# Minibinder replacements against an SCP domain-containing protein

Target, an SCP domain-containing protein from Ostreidae: MNTNLCPFPVLFFLQVLTLCSGNYVQEHNAIRSMVDPPAANMKKLMYSRELESIAQQHASGCSFNHNDHRSRQSHVFSSVGENIFYGRKGDNITDAIEYWREQGDYYNIRTNECQLFKFCEYYTQVTWADSNYVGCGKSDCGENSFIVCNYASSITLNQRPYIPSRL

Starting binder: MDERIRRVLRLLREIERVFRRALRRGRKVSDAERQRLIDELVELGFHPNDAIEILQVIKQQVRRQ

The predicted pose of the binder on its target:
């Protein structure tokens, strides 16, 4: 119940394993609250133990591949989205979230287009307004790490992730 | 002409052939062969996460044909 709210700037300065760095839900919500242009309809993500278990089990397989069975593995949610991260040994969920946020630099919400040869779905999943839940897992896979986050719901292709408040 | 672009195009065609062959044989591309293809894209300058998505796109493309 006593969840500490941590603004994104504080999380950024309080590097590795502060009270805020271990809470990937708060990290997502910081990004979602600070989208530019501002969102009119951004929901706050909640932790899901089921999605975390699905993500952790998939990460533990070290496949570096999307989980094609993720929606069937959920007993609660009918549509489960996914972001994955192929990292170096020692990378953590915070590093993955930052990489996914950075893909927004290639995304234009006005046109709903991604720069040629880029993949913006990582960013659009992080900022998907209609997502309500997230769960993440990490595995060390030799000299690499594999990080997985699962979301309820998944993105919808060709749809903007959120409604800009100043369009 | 950029030699790196030529190498990328050749690799993309090889990736397509690998997935097409696996589909014809009713098999999945092995984890080892998949990792080799990812590593080759990385050596050509792709971020590992982009390499993964390139393989996914080509796999889906082959399955629709």
């Amino acid at each position: 119940m006593n969840t500490n709210l941590c603004p994104f700037p504080v999380l950024f300065f309080l590097q590795v394993l502060t009270l805020c760095s271990g809470n990937y839900v708060q990290e997502h919500n910081a990004i979602r609250s600070m989208v530019d242009p501002p969102a009119a309809n951004m929901k706050k993500l909640m932790y899901s133990r089921e999605l975390e278990s699905i993500a952790q089990q998939h990460a533990s397989g070290c496949s570096f591949n999307h989980n094609d069975h993720r929606s069937r593995q959920s007993h609660v949610f009918s549509s489960v989205g996914e972001n994955i991260f192929y990292g170096r040994k020692g990378d953590n969920i915070t590093d993955a979230i930052e990489y996914w946020r950075e893909q927004g630099d290639y995304y234009n919400i006005r046109t709903n287009e991604c720069q040629l040869f880029k993949f913006c779905e990582y960013y659009t999943q992080v900022t998907w307004a209609d997502s309500n839940y997230v769960g993440c897992g990490k595995s060390d896979c030799g000299e690499n790490s594999f990080i997985v986050c699962n979301y309820a719901s998944s993105i919808t292709l060709n749809q903007r992730p959120y409604i800009p408040s100043r369009l | 002409m950029d030699e790196r672009i030529r190498r990328v195009l050749r690799l993309l065609r090889e990736i397509e052939r690998v997935f097409r062959r696996a589909l014809r044989r009713g098999r999945k591309v092995s984890d080892a062969e998949r990792q080799r293809l990812i590593d080759e894209l990385v050596e050509l300058g792709f971020h590992p996460n982009d390499a993964i998505e390139i393989l996914q796109v080509i796999k889906q493309q082959v399955r629709r044909q």

Nothing here was measured: every structure and every effect on binding was a computed prediction.

## 1. Binder positions 47 and 49

The first mutant had phenylalanine in place of loop residue His47 and valine in place of Asn49 on helix 3. Both original residues touched target Tyr99, and Asn49 also lay against target Phe85 and Tyr86, hydrogen-bonding to the latter's backbone. Introduced into the binder, the pair gave a severely compromised predicted affinity.

No reliable pose emerged, and the starting design remained the parent sequence. Valine's side chain cannot hydrogen-bond, a plausible cause, although phenylalanine may have contributed.

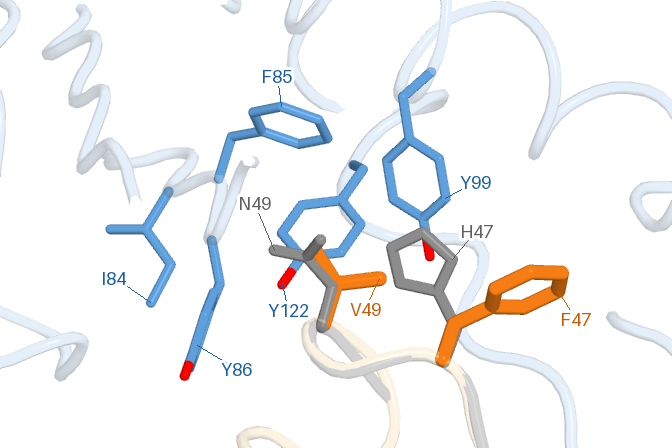
Valine in place of Asn49 and phenylalanine in place of His47, laid onto the earlier pose, with old side chains gray, new ones orange and target residues, including Tyr86 and Tyr99, blue. Each close-up shows one of several predicted models, with close polar atoms joined by dashes; the description keeps to bonds found in a majority of the models.

## 2. Binder positions 53 and 56

Helix 3 received arginine in place of Glu53 and asparagine in place of Gln56. Glu53 had hydrogen-bonded to target His66 and Tyr122 and rested on Phe119 and Tyr122; Gln56 grazed target Asn65. With these replacements, binding was likely to be far poorer.

The complex could not be placed with confidence, and both were dropped. Arginine's length and reversed charge may have disrupted the polar contacts.

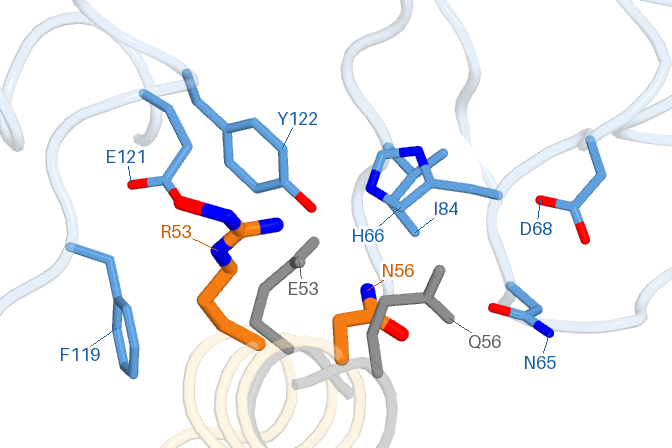
Arginine in place of Glu53 and asparagine in place of Gln56, near target Asn65, His66, Phe119 and Tyr122.

## 3. Binder positions 28 and 53

This mutant carried glutamate in place of Lys28, a loop residue without a steady contact, and glutamine in place of Glu53, the partner of target His66, Phe119 and Tyr122. The two changes strengthened predicted binding and entered the parent sequence.

Gln53 stayed against Phe119 and Tyr122 but now hydrogen-bonded to target Gln103. Binder Val57 reached Phe119, while binder His47 and Ile52 lost their packing on target Tyr99 and Phe64, respectively. A neutral amide may have suited these aromatic surroundings better than a charge. Glu28 sat near the like-charged target Asp68, and its share in the gain was unclear.

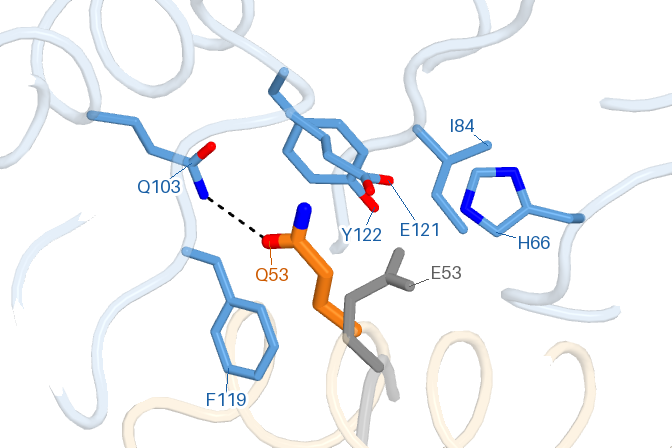
Glutamine in place of Glu53, among target His66, Gln103, Phe119 and Tyr122.

## 4. Binder positions 53 and 56

Next came arginine in place of Gln53, removing the amide bonded to target Gln103, and methionine in place of Gln56, which now leaned on target His66. This combination tended to worsen modelled binding greatly.

No dependable pose was found, and the parent sequence stood. Arg53 had appeared in two such mutants, suggesting a poor fit, though position 56 had changed both times.

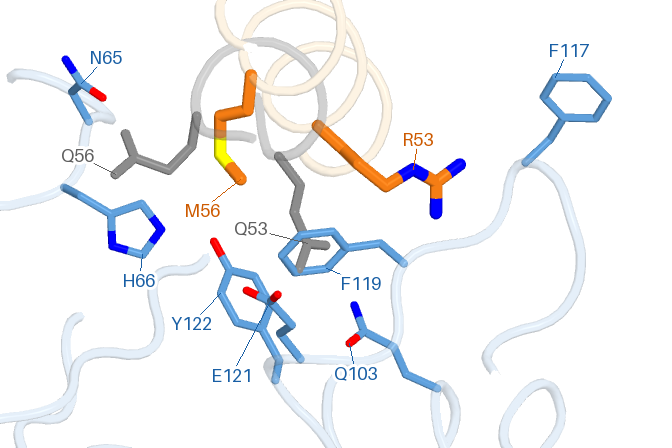
Arginine in place of Gln53 and methionine in place of Gln56, near target His66, Gln103, Phe119 and Tyr122.

## 5. Binder position 53

The sole replacement was serine in place of Gln53, which contacted target Gln103, Phe119 and Tyr122. Relative to the parent sequence, predicted binding persisted about unchanged, and glutamine was retained.

Ser53 hydrogen-bonded to target His66 and Tyr122 and still touched Phe119. The binder shifted: its Arg4, Val8 and Phe46 met target Phe117, while its Pro48 and Ile52 left target Tyr86. These gains and losses apparently balanced.

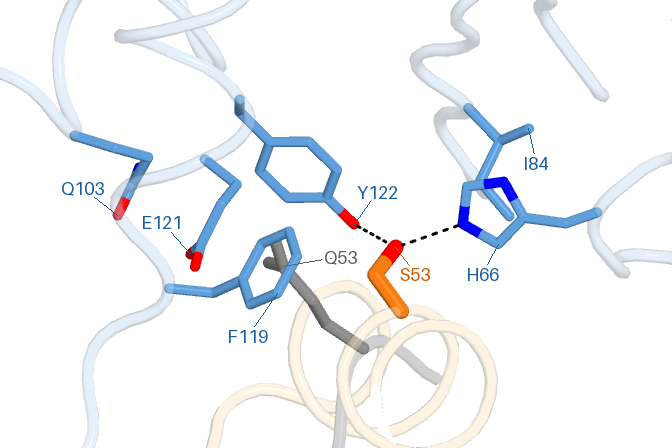
Serine in place of Gln53, with target His66, Gln103, Phe119 and Tyr122.

## 6. Binder position 50

Helix 3 received glutamate in place of Asp50, which hydrogen-bonded to target Tyr99. Introduced into the binder, it gave an improved predicted affinity and was carried forward.

Glu50 only brushed target Tyr99 and Phe119, so its own contacts did not explain the gain. Farther along, binder Arg63 formed a salt bridge with target Asp68. That bridge, or glutamate's greater preference for helices, may have helped.

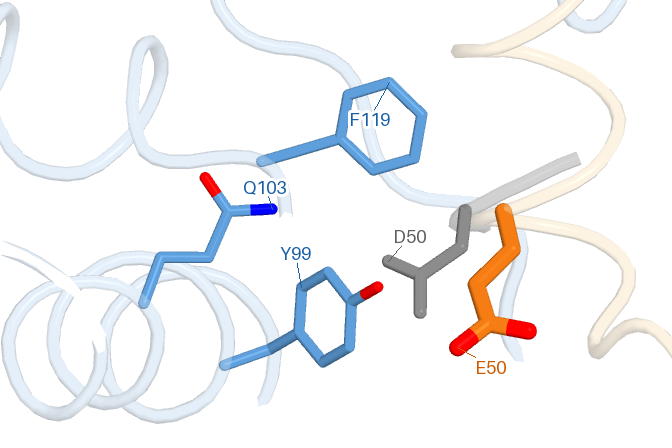
Glutamate in place of Asp50, beside target Tyr99, Gln103 and Phe119.

## 7. Binder positions 34 and 60

This mutant combined isoleucine in place of Arg34 on helix 2 with lysine in place of Gln60 on helix 3. Arg34 had hydrogen-bonded to target Asn65 and the backbone of Ser63 and Phe64; Gln60 had no steady partner. With both made, binding was likely to be far better, and the mutant became the parent sequence.

Ile34 kept only packing against Asn65, while Lys60 formed a salt bridge with target Glu121. Binder Glu28 gained a hydrogen bond to target His69, and binder Ile38 and Ile52 settled against target Tyr86 and Ile84, respectively. Charge pairing and added hydrophobic contact probably outweighed the lost hydrogen bonds, but neither replacement was tested alone.

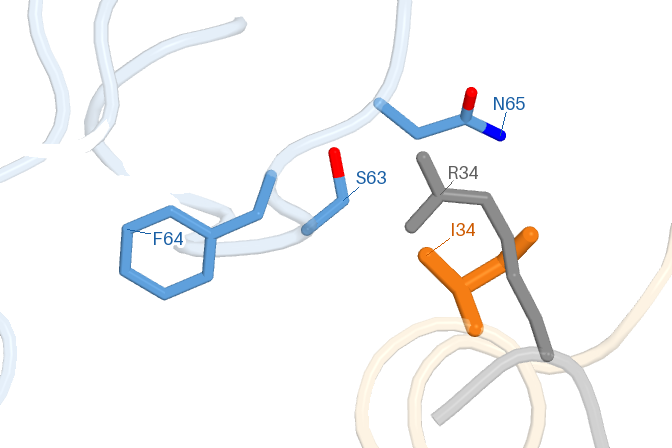
Isoleucine in place of Arg34, facing target Ser63, Phe64 and Asn65.

## 8. Binder positions 31, 39 and 50

The replacements were histidine in place of Asp31 and methionine in place of Asp39, both on helix 2, and tryptophan in place of Glu50. Asp31 had touched target Ser63, Asp39 nothing consistently, and Glu50 the target's Tyr99 and Phe119 only lightly. The set sharply weakened predicted binding and was discarded.

His31 hydrogen-bonded to the backbone of target Cys62, Met39 grazed target Tyr86, and Trp50 lay on Phe119. Binder Gln35 traded its hydrogen bond to Tyr86 for contact with target Phe64. The new contacts did not account for the decline; added bulk or the removal of three negative charges may have mattered.

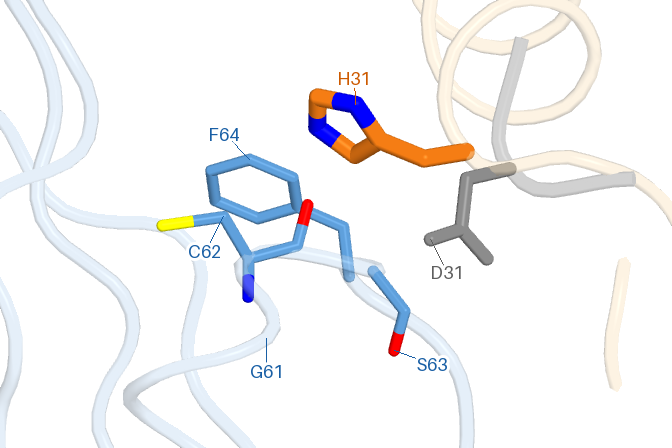
Histidine in place of Asp31, near target Cys62, Ser63 and Phe64.

## 9. Binder positions 35 and 57

Next were phenylalanine in place of Gln35, the helix 2 residue hydrogen-bonded to target Tyr86, and methionine in place of Val57, which rested on target Phe119. The pair tended to worsen modelled binding and was not kept.

Phe35 lay against target Ser63 and Phe64, Met57 stayed on Phe119, and binder Ile38 lost contact with Tyr86. Either larger side chain may have fitted less comfortably.

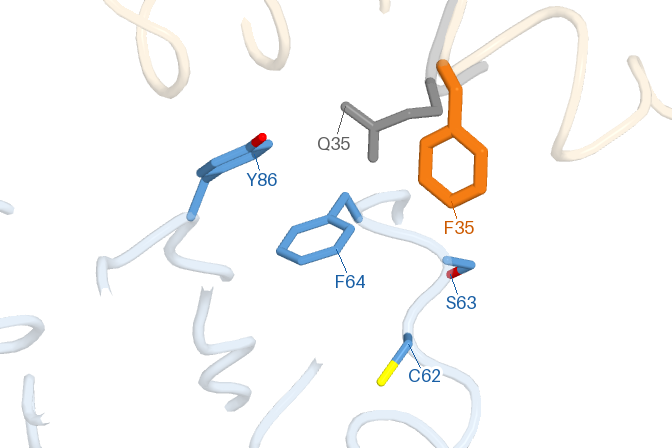
Phenylalanine in place of Gln35, with target Ser63, Phe64 and Tyr86.

## 10. Binder positions 35 and 64

This mutant had asparagine in place of Gln35, the partner of target Tyr86, and methionine in place of Arg64, which skimmed target Leu157 from the end of helix 3. Relative to the parent sequence, predicted binding deteriorated steeply, so neither was adopted.

Asn35 scarcely reached target Ser63 and Phe64, and Met64 had no steady contact, although binder Asp31 gained a hydrogen bond to Ser63. Asparagine was perhaps too short to reach Tyr86 and too polar to compensate by packing.

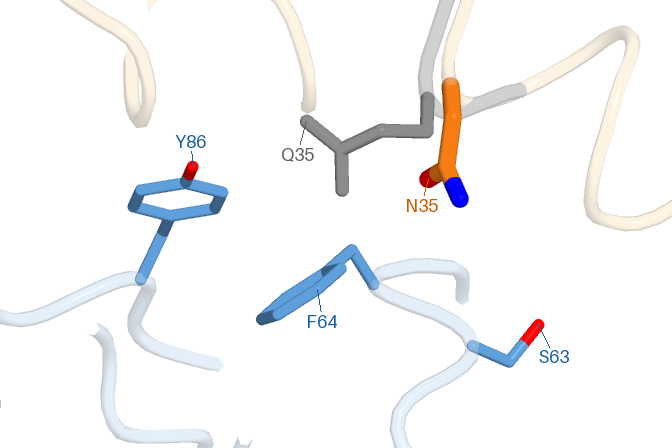
Asparagine in place of Gln35, near target Ser63, Phe64 and Tyr86.

## 11. Binder positions 28 and 49

The binder received lysine in place of Glu28, which hydrogen-bonded to target His69, and aspartate in place of Asn49, which sat among target Phe85, Tyr86 and Tyr99. Together they gave a badly compromised predicted affinity.

The mutant had no trustworthy pose and was set aside. Aspartate resembles asparagine in shape but cannot donate a hydrogen bond, and its charge may have been costly among aromatic rings. Lys28 could have added to the loss.

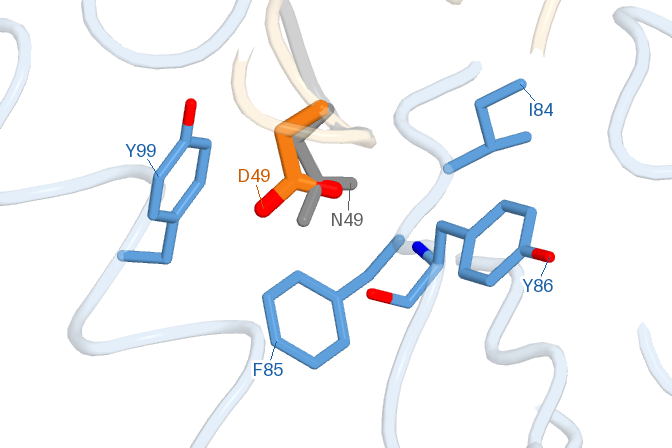
Aspartate in place of Asn49, laid onto the earlier pose beside target Phe85, Tyr86 and Tyr99.

## 12. Binder positions 49 and 56

Here the replacements were tyrosine in place of Asn49, which bonded to the backbone of target Tyr86, and tyrosine in place of Gln56, which touched target His66. With both made, binding was likely to be much poorer.

No convincing complex formed, and the parent sequence was unchanged. Either ring could have crowded the interface. Hydrophobic, acidic and aromatic residues at position 49 had now all accompanied large losses, suggesting a need for the small amide.

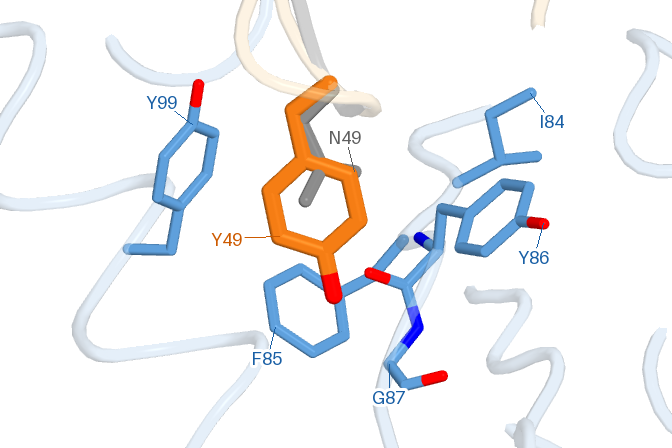
Tyrosine in place of Asn49, laid onto the earlier pose near target Ile84, Phe85, Tyr86 and Tyr99.

## 13. Binder positions 35 and 53

Asparagine in place of Gln35 was paired with valine in place of Gln53. The two glutamines had hydrogen-bonded to target Tyr86 and Gln103, respectively. These changes greatly weakened predicted binding and were not retained.

The pose became uncertain. Valine lacks the hydrogen-bonding ability shared by glutamate, glutamine and serine at position 53, but Asn35 had already accompanied a large decline, so the cause was ambiguous.

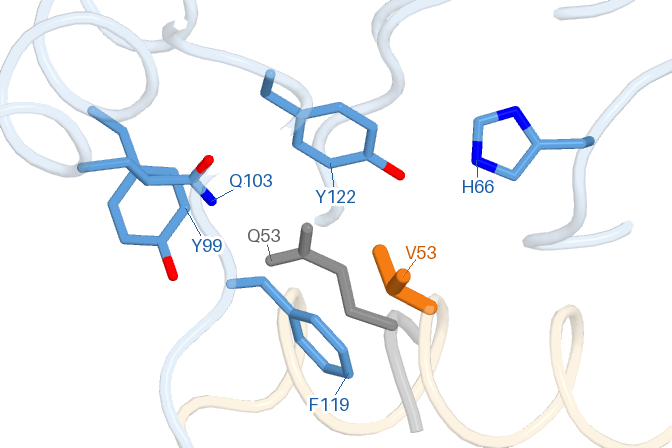
Valine in place of Gln53, among target His66, Gln103, Phe119 and Tyr122.

## 14. Binder positions 47 and 48

This mutant carried methionine in place of His47, which barely reached target Tyr99, and isoleucine in place of Pro48, which lay on target Tyr86 at the start of helix 3. The pair tended to worsen modelled binding severely.

No reliable arrangement emerged, and both were dropped. Proline restricts the backbone and suits a helix's first turn, so its removal may have loosened the segment presenting binder Asn49.

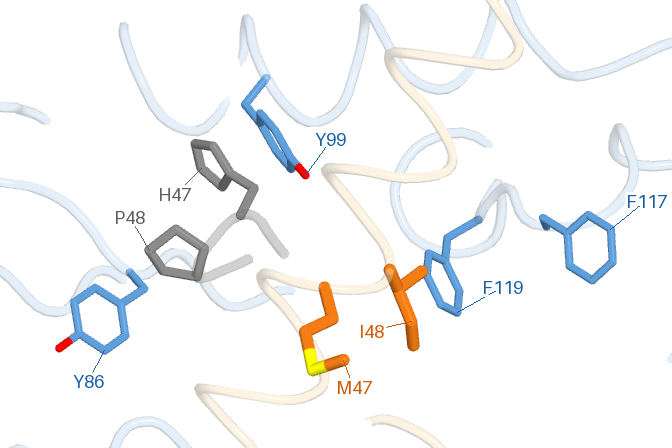
Isoleucine in place of Pro48 and methionine in place of His47, laid onto the earlier pose near target Tyr86 and Tyr99.

## 15. Binder positions 28 and 63

Two charges were reversed, with lysine in place of Glu28 and glutamate in place of Arg63. Glu28 had bonded to target His69 while sitting near target Asp68, the salt-bridge partner of Arg63. Relative to the parent sequence, predicted binding deteriorated, and the original charges stayed.

Lys28 only grazed Asp68 and His69, and Glu63 had no steady partner. Removing the repulsion at position 28 apparently did not repay the lost hydrogen bond and salt bridge.

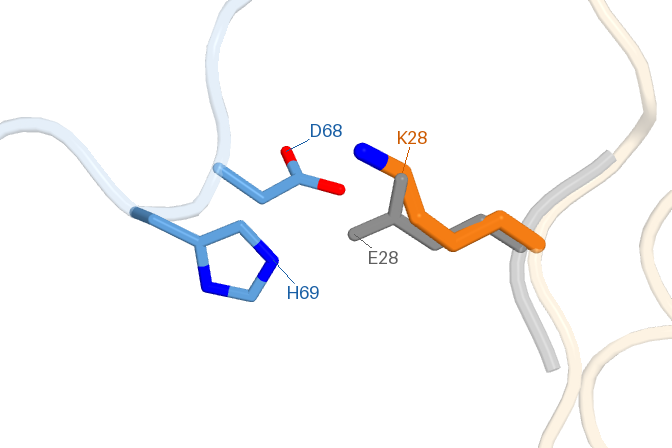
Lysine in place of Glu28, beside target Asp68 and His69.

## 16. Binder position 48

The only replacement was methionine in place of Pro48, which rested on target Tyr86. Introduced into the binder, it gave a heavily compromised predicted affinity, and proline was kept.

Met48 still touched Tyr86, but binder Gln35 and Ile38 both lost their contacts with that residue. Proline's compact, rigid ring probably organized this region in a way that flexible methionine could not.

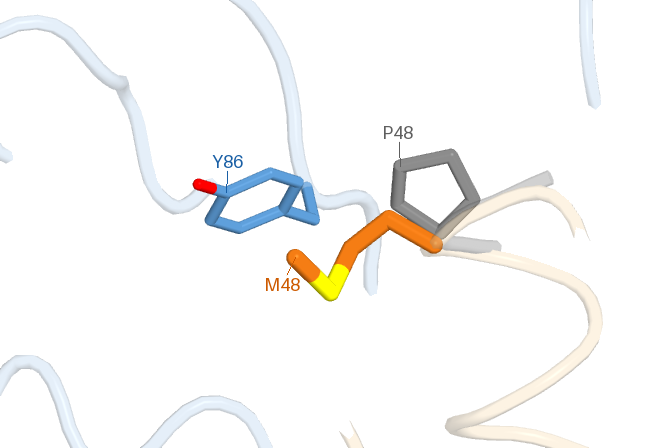
Methionine in place of Pro48, against target Tyr86.

## 17. Binder positions 34, 35 and 47

This mutant combined asparagine in place of Ile34, leucine in place of Gln35 and aspartate in place of His47. Ile34 had packed against target Asn65, Gln35 had hydrogen-bonded to target Tyr86, and His47 had grazed target Tyr99. With all three made, binding was likely to be better, and they entered the parent sequence.

Asn34 stayed against Asn65, Leu35 packed on target Phe64, and Asp47 remained marginal to Tyr99. Binder Ile38 lost contact with Tyr86, as in mutant 9, so that contact and the Gln35 hydrogen bond were evidently dispensable. Leucine may have suited Phe64 in size, and aspartate may have capped helix 3, but their contributions were not separated.

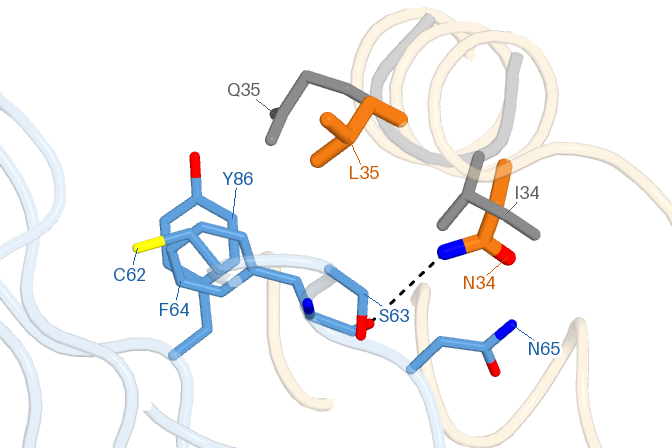
Asparagine in place of Ile34 and leucine in place of Gln35, with target Phe64, Asn65 and Tyr86.

## The best design and what the predictions favored

Mutant 17 was the best overall, with a confidently modelled interface and predicted binding far better than the starting design's. It carried Glu28, Asn34, Leu35, Asp47, Glu50, Gln53 and Lys60.

Final binder: MDERIRRVLRLLREIERVFRRALRRGREVSDAENLRLIDELVELGFDPNEAIQILQVIKKQVRRQ

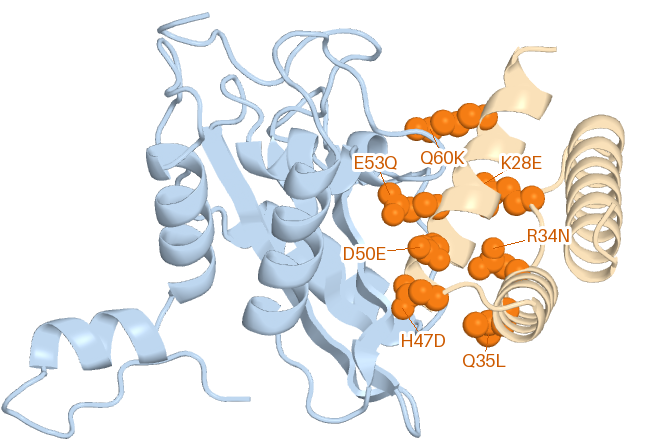
The whole final complex, with the target pale blue, the binder pale orange and side chains that differ from the start as orange spheres.

The predictions favored an interface carried by helix 3. At its start, they favored rigid Pro48 on target Tyr86 and the small amide of Asn49 at that residue's backbone, followed by hydrophobic Ile52 against target Phe64, Ile84 and Tyr86. Position 53 suited a neutral hydrogen-bonding residue, glutamine or serine, beside target Phe119 and Tyr122. Binder Ile54 and Val57 covered Phe119, Gln56 rested on target His66, and position 50 did better with glutamate than aspartate.

Toward the helix's end, positive charges were favored: binder Lys60 paired with target Glu121, and binder Lys59 and Arg63 with target Asp68. On helix 2, the best design placed Asp31, Asn34 and Leu35 along target Ser63 to Asn65, with a medium-sized hydrophobic side chain meeting Phe64.

The clearest change to avoid was replacing Pro48. On the weaker evidence of combined replacements, the predictions also disfavored replacing Asn49 or Gln56, arginine or valine at binder position 53, asparagine or phenylalanine at 35, tryptophan at 50, and reversing the charges of Glu28 and Arg63.